# Mutating a nanobody against an archaeal DUF2769 protein

Target, a DUF2769 domain-containing protein from Archaea (possibly a single domain of it): MNKGLESKVPFIVENITRCMCPGCPVQTGSQCVNEKLGKLDEVMKNVSEGKAPKPEDVPGVYCSSGIAMCSDLDPSQVCICGSCAVWRDHNLVNGKPVYYFCQNGKAQ

Starting nanobody (VHH): QVQLVESGGGLVQAGGTLKLSCAASGSISGIVEMAWYRQAPGKQRELVASIIGLGAKEYADSVKGRFTISKDNAENTLYLRMNSLKPEDTAVYYCKAAKPKGPDLEDYWGQGTQVTVSS

Folding the sequences together gives this model.
């Protein structure tokens, strides 16, 4: 069994807090994302207690969790993953997909 | 267009405490980073502390353990609490915000606030 194909980006607090997707142009026009952002302070309080949030409550880290659940994203906008430390630290330029994880799925 | 206004600078004795504020206004949707930089006379502007993404913090080694960066998302205000101040902390402190511009980030800067630490 090849363990290297399971996931490149762990869904952990370090990656969640560094994620730039909430400010990405693909997402900033989404009402669905904006509603999740409005609840985010409450969601992140539970993270400080050692409990990871549910992926569906985080409008980001799609490189870890897969395709976004919000259906009103605008993939015609330019993806900013190349400016993201999570993308760089996990060498995602050499993975698949390379960008637009919110539409294309998690990093492999 | 992002407007950043710093306040809270001043003169303080070594060992003292100051709290800087940076109020952000304008087109603030999409900001992915806010940070404090400082520039002493004759030196290059340097990073002091930053908050990126959903709250990840970074600090320059020279200020770790003494300075604390924080952000009030409801008021769109960035803070820097500076404890145990030293004369070498004397500088103009600048607030920065970064937003996407194409695939890259574009920086916006405040006018700066002077911090002077006397021995």
């Amino acid at each position: 069994m090849n363990k290297g194909l399971e996931s490149k980006v762990p869904f952990i607090v370090e990656n969640i807090t560094r994620c730039m997707c909430p400010g990405c142009p693909v997402q900033t026009g989404s009402q669905c994302v904006n509603e999740k952002l409005g609840k985010l302070d409450e969601v992140m309080k539970n993270v400080s207690e050692g409990k990871a949030p549910k992926p569906e409550d985080v409008p980001g880290v799609y490189c870890s969790s897969g395709i976004a659940m919000c259906s009103d994203l605008d993939p015609s906008q330019v993806c900013i993953c190349g400016s993201c430390a999570v993308w760089r630290d996990h060498n995602l330029v050499n993975g698949k997909p390379v960008y637009y994880f919110c539409q294309n799925g998690k990093a492999q | 267009q992002v407007q950043l206004v710093e306040s809270g600078g001043g003169l303080v004795q070594a060992g003292g405490t100051l709290k800087l504020s940076c109020a952000a206004s304008g087109s603030i949707s999409g900001i992915v980073e806010m940070a404090w930089y400082r520039q002493a006379p004759g030196k290059q502007r340097e990073l002091v502390a930053s908050i990126i993404g959903l709250g990840a913090k970074e600090y320059a080694d020279s200020v770790k353990g003494r300075f604390t960066i924080s952000k009030d998302n409801a008021e769109n205000t960035l803070y820097l609490r500076m404890n145990s101040l030293k004369p070498e902390d004397t500088a103009v402190y600048y607030c920065k915000a970064a937003k996407p511009k194409g695939p890259d980030l574009e920086d916006y800067w405040g006018q700066g606030t002077q911090v002077t630490v006397s021995s």

The site is a largely helical patch around target residues 16–25, flanked by Leu40 and by Val78, Ile80 and Ser83. The binder's CDR2 lies along target Thr17 and Arg18, CDR1 meets Met20 and Gly23, and CDR3 reaches from Met20 and Pro25 to Ser83. Numbering is sequential along each chain, not an antibody scheme.

All structures and binding changes here are computed, not measured.

## Candidate 1: p.Gly53Thr

Binder Gly53, in CDR2, only grazes target Thr17, Arg18 and Cys19. The predicted verdict on p.Gly53Thr is favorable, making this the best design so far.

Thr53 brushes target Pro22 and Leu40. Binder Leu54 gains target Met44, while it and Gly55 lose backbone hydrogen bonds to Thr17. Better hydrophobic packing may outweigh those bonds.

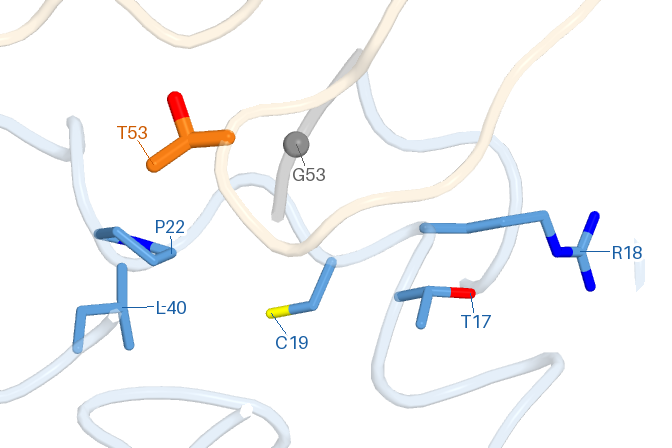
p.Gly53Thr near target Thr17, Pro22 and Leu40, with the old side chain gray, the new one orange and target residues blue. Dashes in these pictures mark polar contacts in a single prediction; the text goes by what most predictions agree on, which may be fewer bonds.

## Candidate 2: p.Gly30Ala + p.Thr53Ser

Binder Gly30, in CDR1, skims target Gly23 and Thr28, while Thr53 skims Pro22 and Leu40. The model suggests this pair loosens binding relative to the best design so far.

Ala30 loses touch with Thr28, and Ser53 trades Leu40 for Cys19. Losing threonine's methyl group could matter, but either mutation may be responsible.

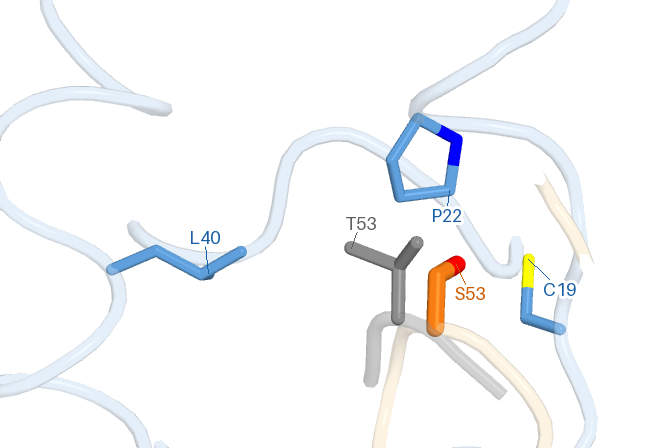
p.Thr53Ser near target Cys19, Pro22 and Leu40.

## Candidate 3: p.Leu54Phe

Binder Leu54 nestles among target Ile16, Thr17, Pro22, Leu40 and Met44. For p.Leu54Phe, predicted affinity falls sharply.

The ring adds target Cys19, Val58, Pro59 and Gly60, yet binder Pro103 loses target Val78. A rigid ring may fit this pocket only by shifting the binder, so more contacts need not mean a better fit.

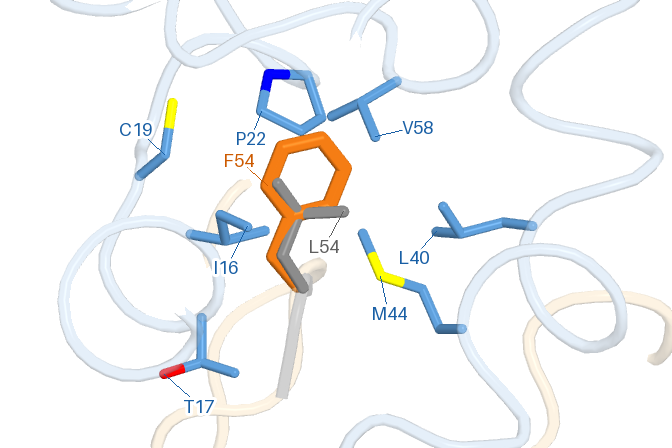
p.Leu54Phe among target Ile16, Pro22, Leu40, Met44 and Val58.

## Candidate 4: p.Gly30Ser + p.Ala56Gly

Binder Gly30 lightly touches target Gly23 and Thr28. Ala56 rests on Thr17 and Arg18, with a backbone hydrogen bond to Thr17. This variant has lower computed affinity than the best design so far.

Gly56 keeps the bond but loses the packing, and Ser30 grazes only Gly23. The missing methyl is a plausible cause, though it is not isolated here.

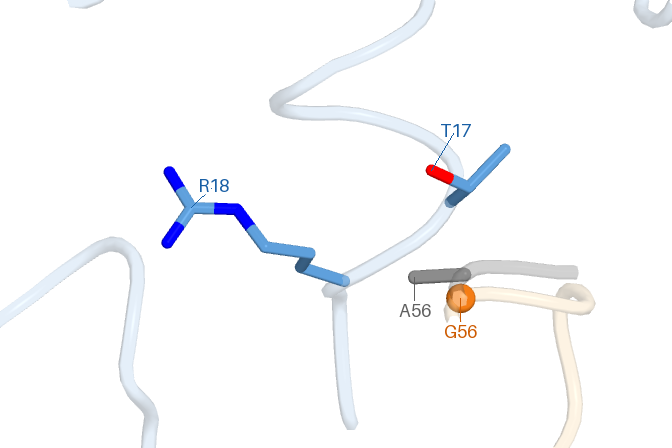
p.Ala56Gly beside target Thr17 and Arg18.

## Candidate 5: p.Ile52Leu + p.Leu54Met

Binder Ile52 leans on target Arg18, and Leu54 occupies the pocket by Ile16, Pro22 and Leu40. The predicted verdict is favorable, and both mutations carry forward alongside Thr53.

Leu52 still leans on Arg18, while Met54 exchanges target Met44 for Cys19. Unbranched, flexible methionine may follow the pocket's shape better, although the two mutations are not separated here.

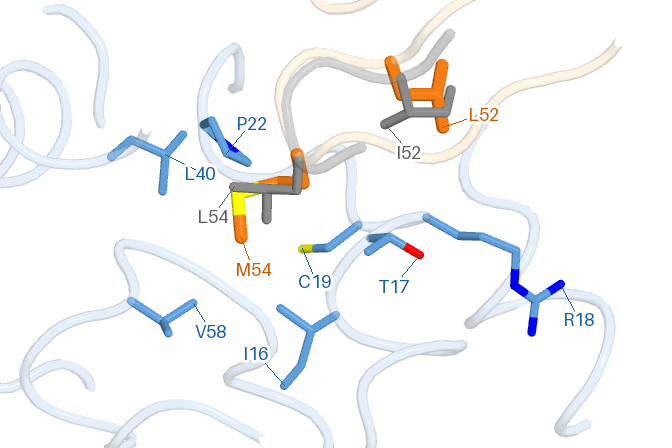
p.Ile52Leu and p.Leu54Met with target Arg18, Cys19, Pro22 and Leu40.

## Candidate 6: p.Met54Ser

Binder Met54 contacts target Ile16, Thr17, Cys19, Pro22 and Leu40. Modeling suggests that p.Met54Ser greatly weakens binding.

No reliable bound arrangement emerges, so there are no contacts to interpret. Small, polar serine presumably leaves the greasy pocket empty.

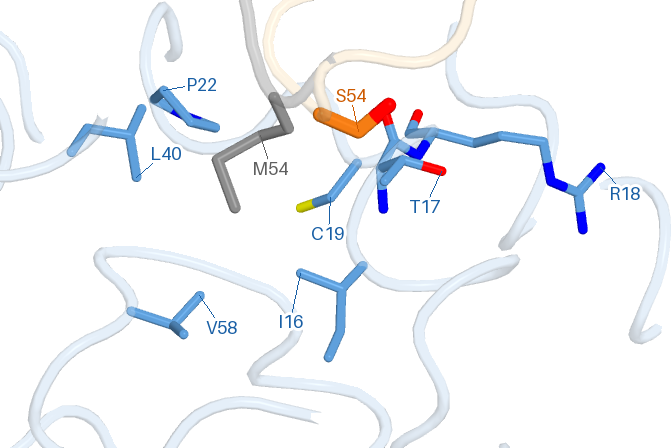
p.Met54Ser laid onto the earlier design's pose, near target Ile16, Pro22 and Leu40.

## Candidate 7: p.Ser29Arg + p.Thr53Gly

Binder Ser29, in CDR1, just reaches target Thr28, and Thr53 brushes Pro22 and Leu40. Predicted affinity rises, so this becomes the best design so far.

Arg29 lies against Thr28 and hydrogen-bonds to target Asn34 and the Pro22 backbone. With glycine back at 53, binder Met54 gains backbone bonds to target Thr17 and Cys19, plus packing on Val58. Arginine's reach and glycine's flexibility could both contribute.

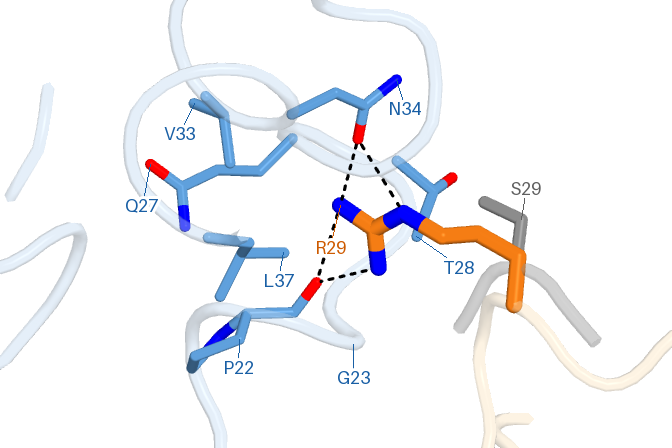
p.Ser29Arg near target Pro22, Thr28 and Asn34.

## Candidate 8: p.Arg29Ser + p.Leu52Gln

Binder Arg29 engages target Pro22, Thr28 and Asn34, while Leu52 sits against Arg18. Computed affinity decreases with this pair.

Ser29 makes neither hydrogen bond, and Gln52 leaves Arg18, merely grazing Thr17 and Met20. Either loss could explain the drop.

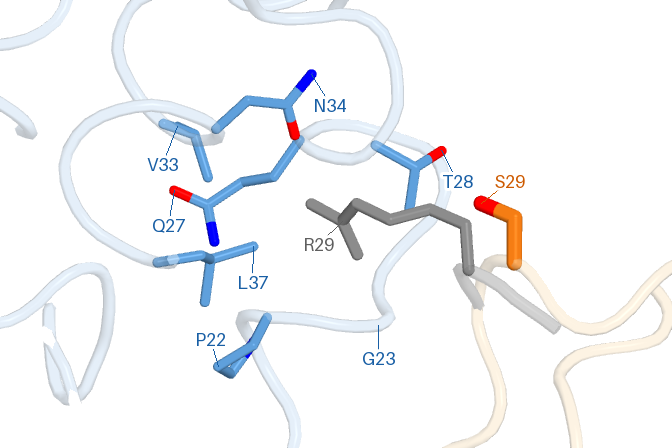
p.Arg29Ser near target Pro22, Thr28 and Asn34.

## Candidate 9: p.Gly30Ser + p.Lys57Thr

Binder Gly30 skims target Gly23 and Thr28, and Lys57 has no lasting target contact. The predicted verdict is about neutral, and neither mutation is kept.

Both positions remain peripheral, which probably explains the tolerance. Binder Met54 loses its backbone bond to target Cys19 at no evident cost.

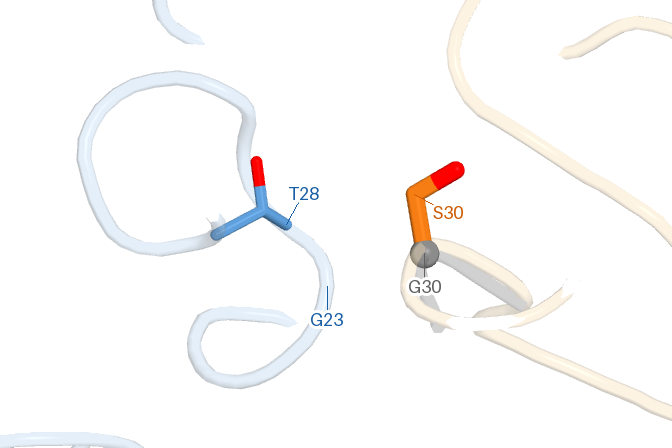
p.Gly30Ser beside target Gly23 and Thr28.

## Candidate 10: p.Met54Leu + p.Pro103Ile

Binder Met54 fills its pocket, while Pro103, in CDR3, rests on target Val78 and hydrogen-bonds to Ser83 through its backbone. The modeled complex points to looser binding.

Leu54 gives up target Cys19 and Val58, and Ile103 loses Val78 but keeps the bond. Poorer packing at either position could be the cause.

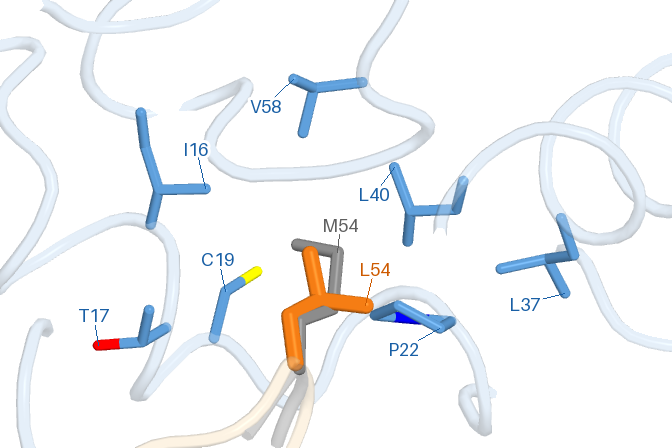
p.Met54Leu among target Cys19, Pro22, Leu40 and Val58.

## Candidate 11: p.Leu52Ile

Binder Leu52 packs against target Arg18. For p.Leu52Ile, predicted affinity stays roughly level, and Leu52 is retained.

Isoleucine makes the same contact, so either isomer seems able to cover arginine's aliphatic stem. This hints that Met54 drove the gain in candidate 5.

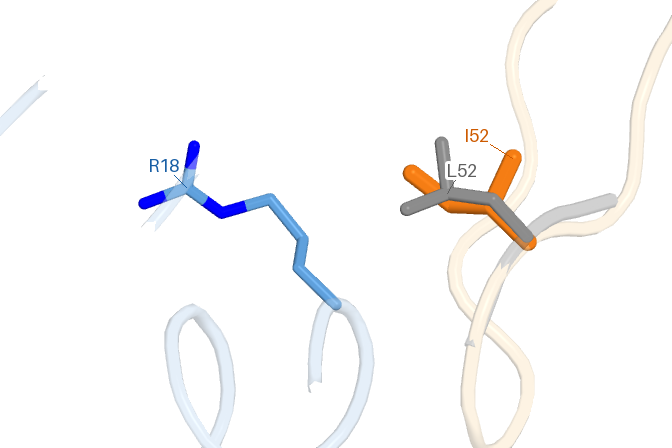
p.Leu52Ile against target Arg18.

## Candidate 12: p.Leu52Phe + p.Leu105Phe

Binder Leu52 meets target Arg18, and Leu105, in CDR3, meets Met20 and Ser83. Computed affinity is lower than for the best design so far.

Both rings keep those partners, but binder Arg29 moves its backbone-directed bonding from target Pro22 to Gln27 and Thr28. Met54 loses its Cys19 bond, and Pro103 loses Val78. The added bulk may nudge the whole binder.

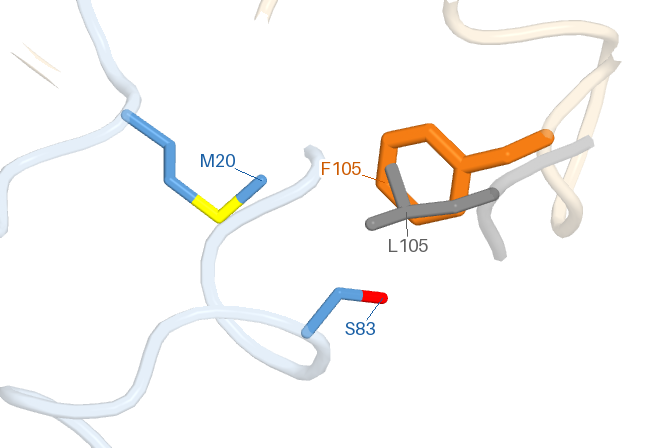
p.Leu105Phe beside target Met20 and Ser83.

## Candidate 13: p.Arg29His + p.Pro103Gly

Binder Arg29 bridges target Pro22 and Asn34 while touching Thr28, and Pro103 contacts Val78 and Ser83. The predicted verdict is strongly unfavorable.

His29 packs and hydrogen-bonds only at Thr28, and Gly103 loses Val78. Histidine may be too short for the bridge, and glycine may slacken CDR3.

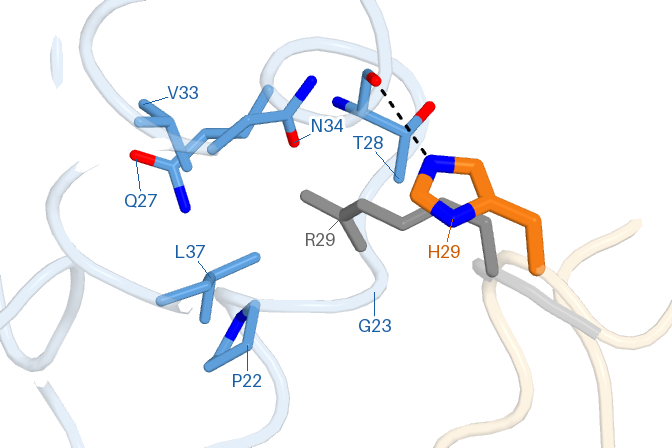
p.Arg29His near target Pro22, Thr28 and Asn34.

## Candidate 14: p.Leu52Ser

Binder Leu52 lies against target Arg18. The model suggests that p.Leu52Ser loosens binding considerably.

Ser52 hydrogen-bonds to the target Thr17 backbone but abandons Arg18. Binder Met54 loses both backbone bonds, and Arg29 its bond to Pro22. Hydrophobic support at 52 appears to help seat the surrounding loops.

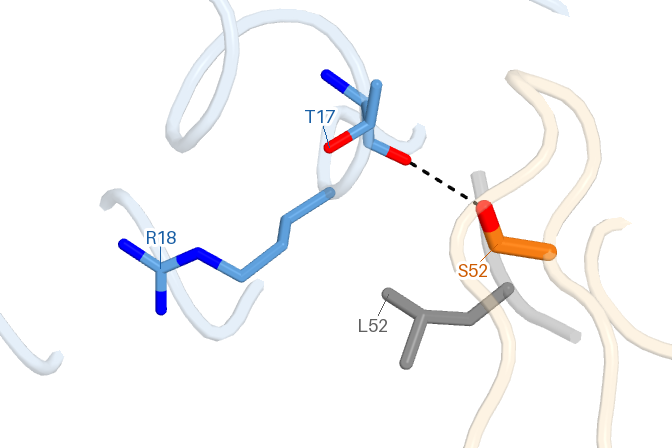
p.Leu52Ser beside target Thr17 and Arg18.

## Candidate 15: p.Arg29His + p.Leu52Lys

Binder Arg29 contacts target Pro22, Thr28 and Asn34, and Leu52 covers Arg18. Predicted affinity falls steeply.

His29 holds no steady contact, and Lys52 only brushes Thr17. Lysine may be repelled by Arg18, but its share of the loss is unknown.

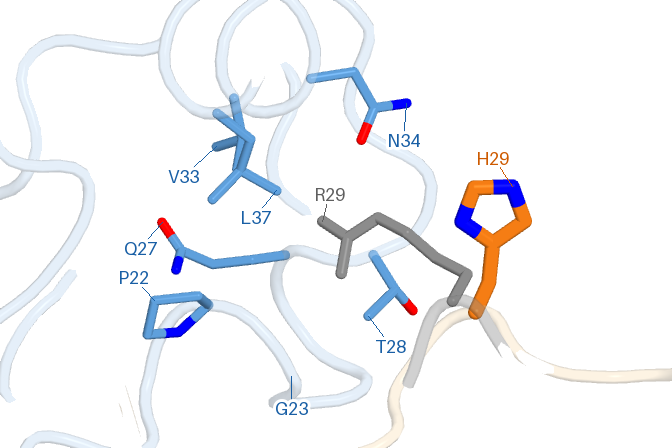
p.Arg29His near target Pro22, Thr28 and Asn34.

## Candidate 16: p.Asp104Ala + p.Leu105Ser

Binder Asp104 grazes target Ser83, while Leu105 presses on Met20 and Ser83. Computed affinity is much reduced.

Neither replacement stays in contact. Binder Pro100 also loses target Pro25, Leu52 loses Arg18, and Arg29 shifts. Removing leucine's hydrophobic support is a likely cause, though Ala104 may contribute.

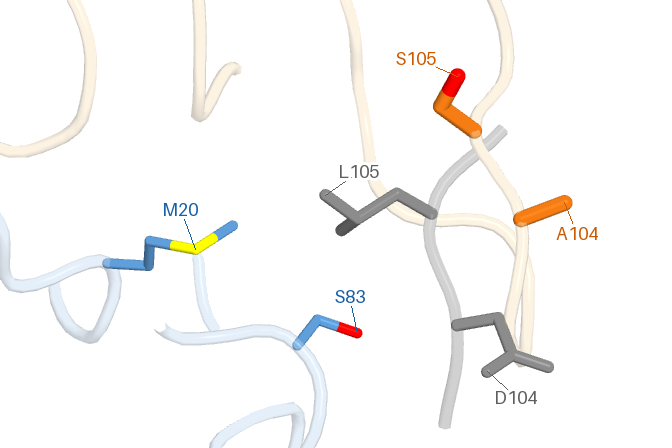
p.Asp104Ala and p.Leu105Ser near target Met20 and Ser83.

## Candidate 17: p.Ala56Gly

Binder Ala56 packs against target Thr17 and Arg18 and shares a backbone bond with Thr17. The predicted verdict on p.Ala56Gly is unfavorable.

As in candidate 4, the bond survives and the packing goes. Binder Met54 also loses its Cys19 bond. With the mutation now isolated, alanine's methyl appears useful, whether by packing or by steadying the loop.

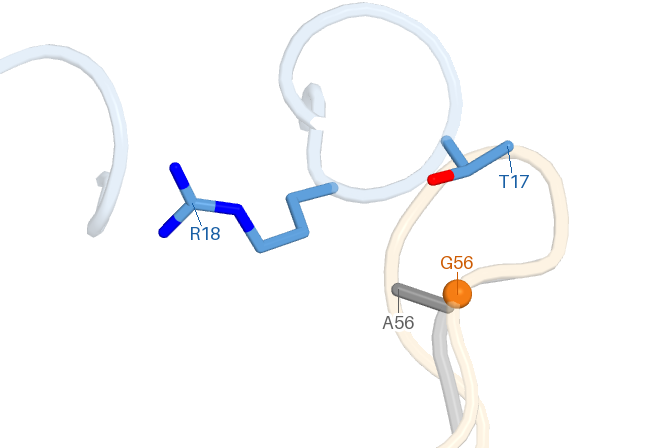
p.Ala56Gly beside target Thr17 and Arg18.

## Candidate 18: p.Asp104Pro

Binder Asp104 makes only glancing contact with target Ser83. Modeling indicates that p.Asp104Pro weakens binding.

Pro104 has no persistent contact, while binder Met54 picks up target Pro59. These small changes do not explain the result, though a second consecutive proline might strain CDR3.

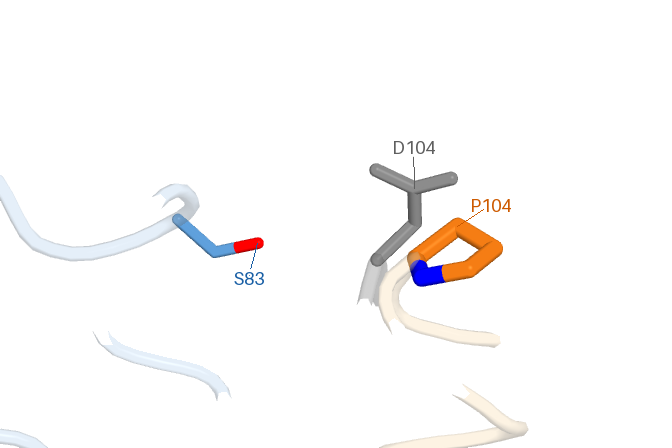
p.Asp104Pro near target Ser83.

## What this target wants from a binder

The best design overall is candidate 7, carrying p.Ser29Arg + p.Ile52Leu + p.Leu54Met relative to the start. It is predicted to bind much better than the starting nanobody, with a confidently modeled interface.

Final sequence: QVQLVESGGGLVQAGGTLKLSCAASGSIRGIVEMAWYRQAPGKQRELVASILGMGAKEYADSVKGRFTISKDNAENTLYLRMNSLKPEDTAVYYCKAAKPKGPDLEDYWGQGTQVTVSS

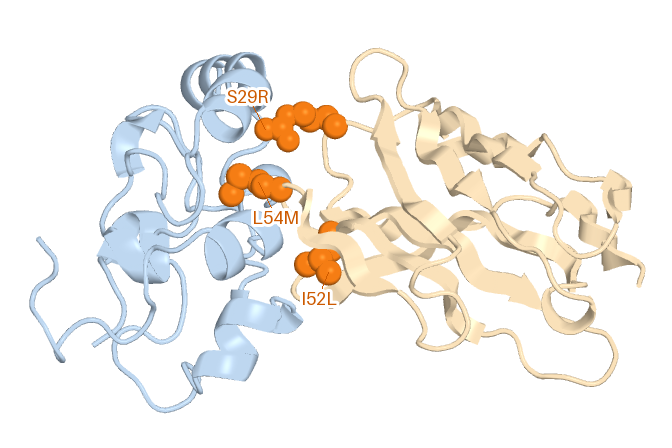
The final complex, with the target pale blue, the binder pale orange and side chains that differ from the start as orange spheres.

The predictions favor a CDR2 with a flexible hydrophobic side chain at 54, preferably methionine, in the target pocket lined by Ile16, Cys19, Pro22, Leu40 and Val58. They favor leucine or isoleucine at 52 against target Arg18, and alanine over glycine at 56. The backbone of binder residues 54–56 pairs with target Thr17 and Cys19. Position 53 may depend on context: threonine helps in the starting design, but the best one has glycine.

In CDR1, the best models use Arg29 to reach target Asn34 and the Pro22 backbone, with Val32 on Met20 and Gly23. In CDR3, they keep Pro100 on target Pro25 and Ile80, Pro103 on Val78, and Leu105 on Met20. Val32 and Pro100 are never varied, and the evidence for 29, 103 and 105 comes only from paired mutations.

The predictions argue against phenylalanine or serine at 54, polar residues at 52 and proline at 104. More tentatively, they disfavor shortening Arg29, replacing Pro103 or Leu105, and adding aromatic bulk at 52.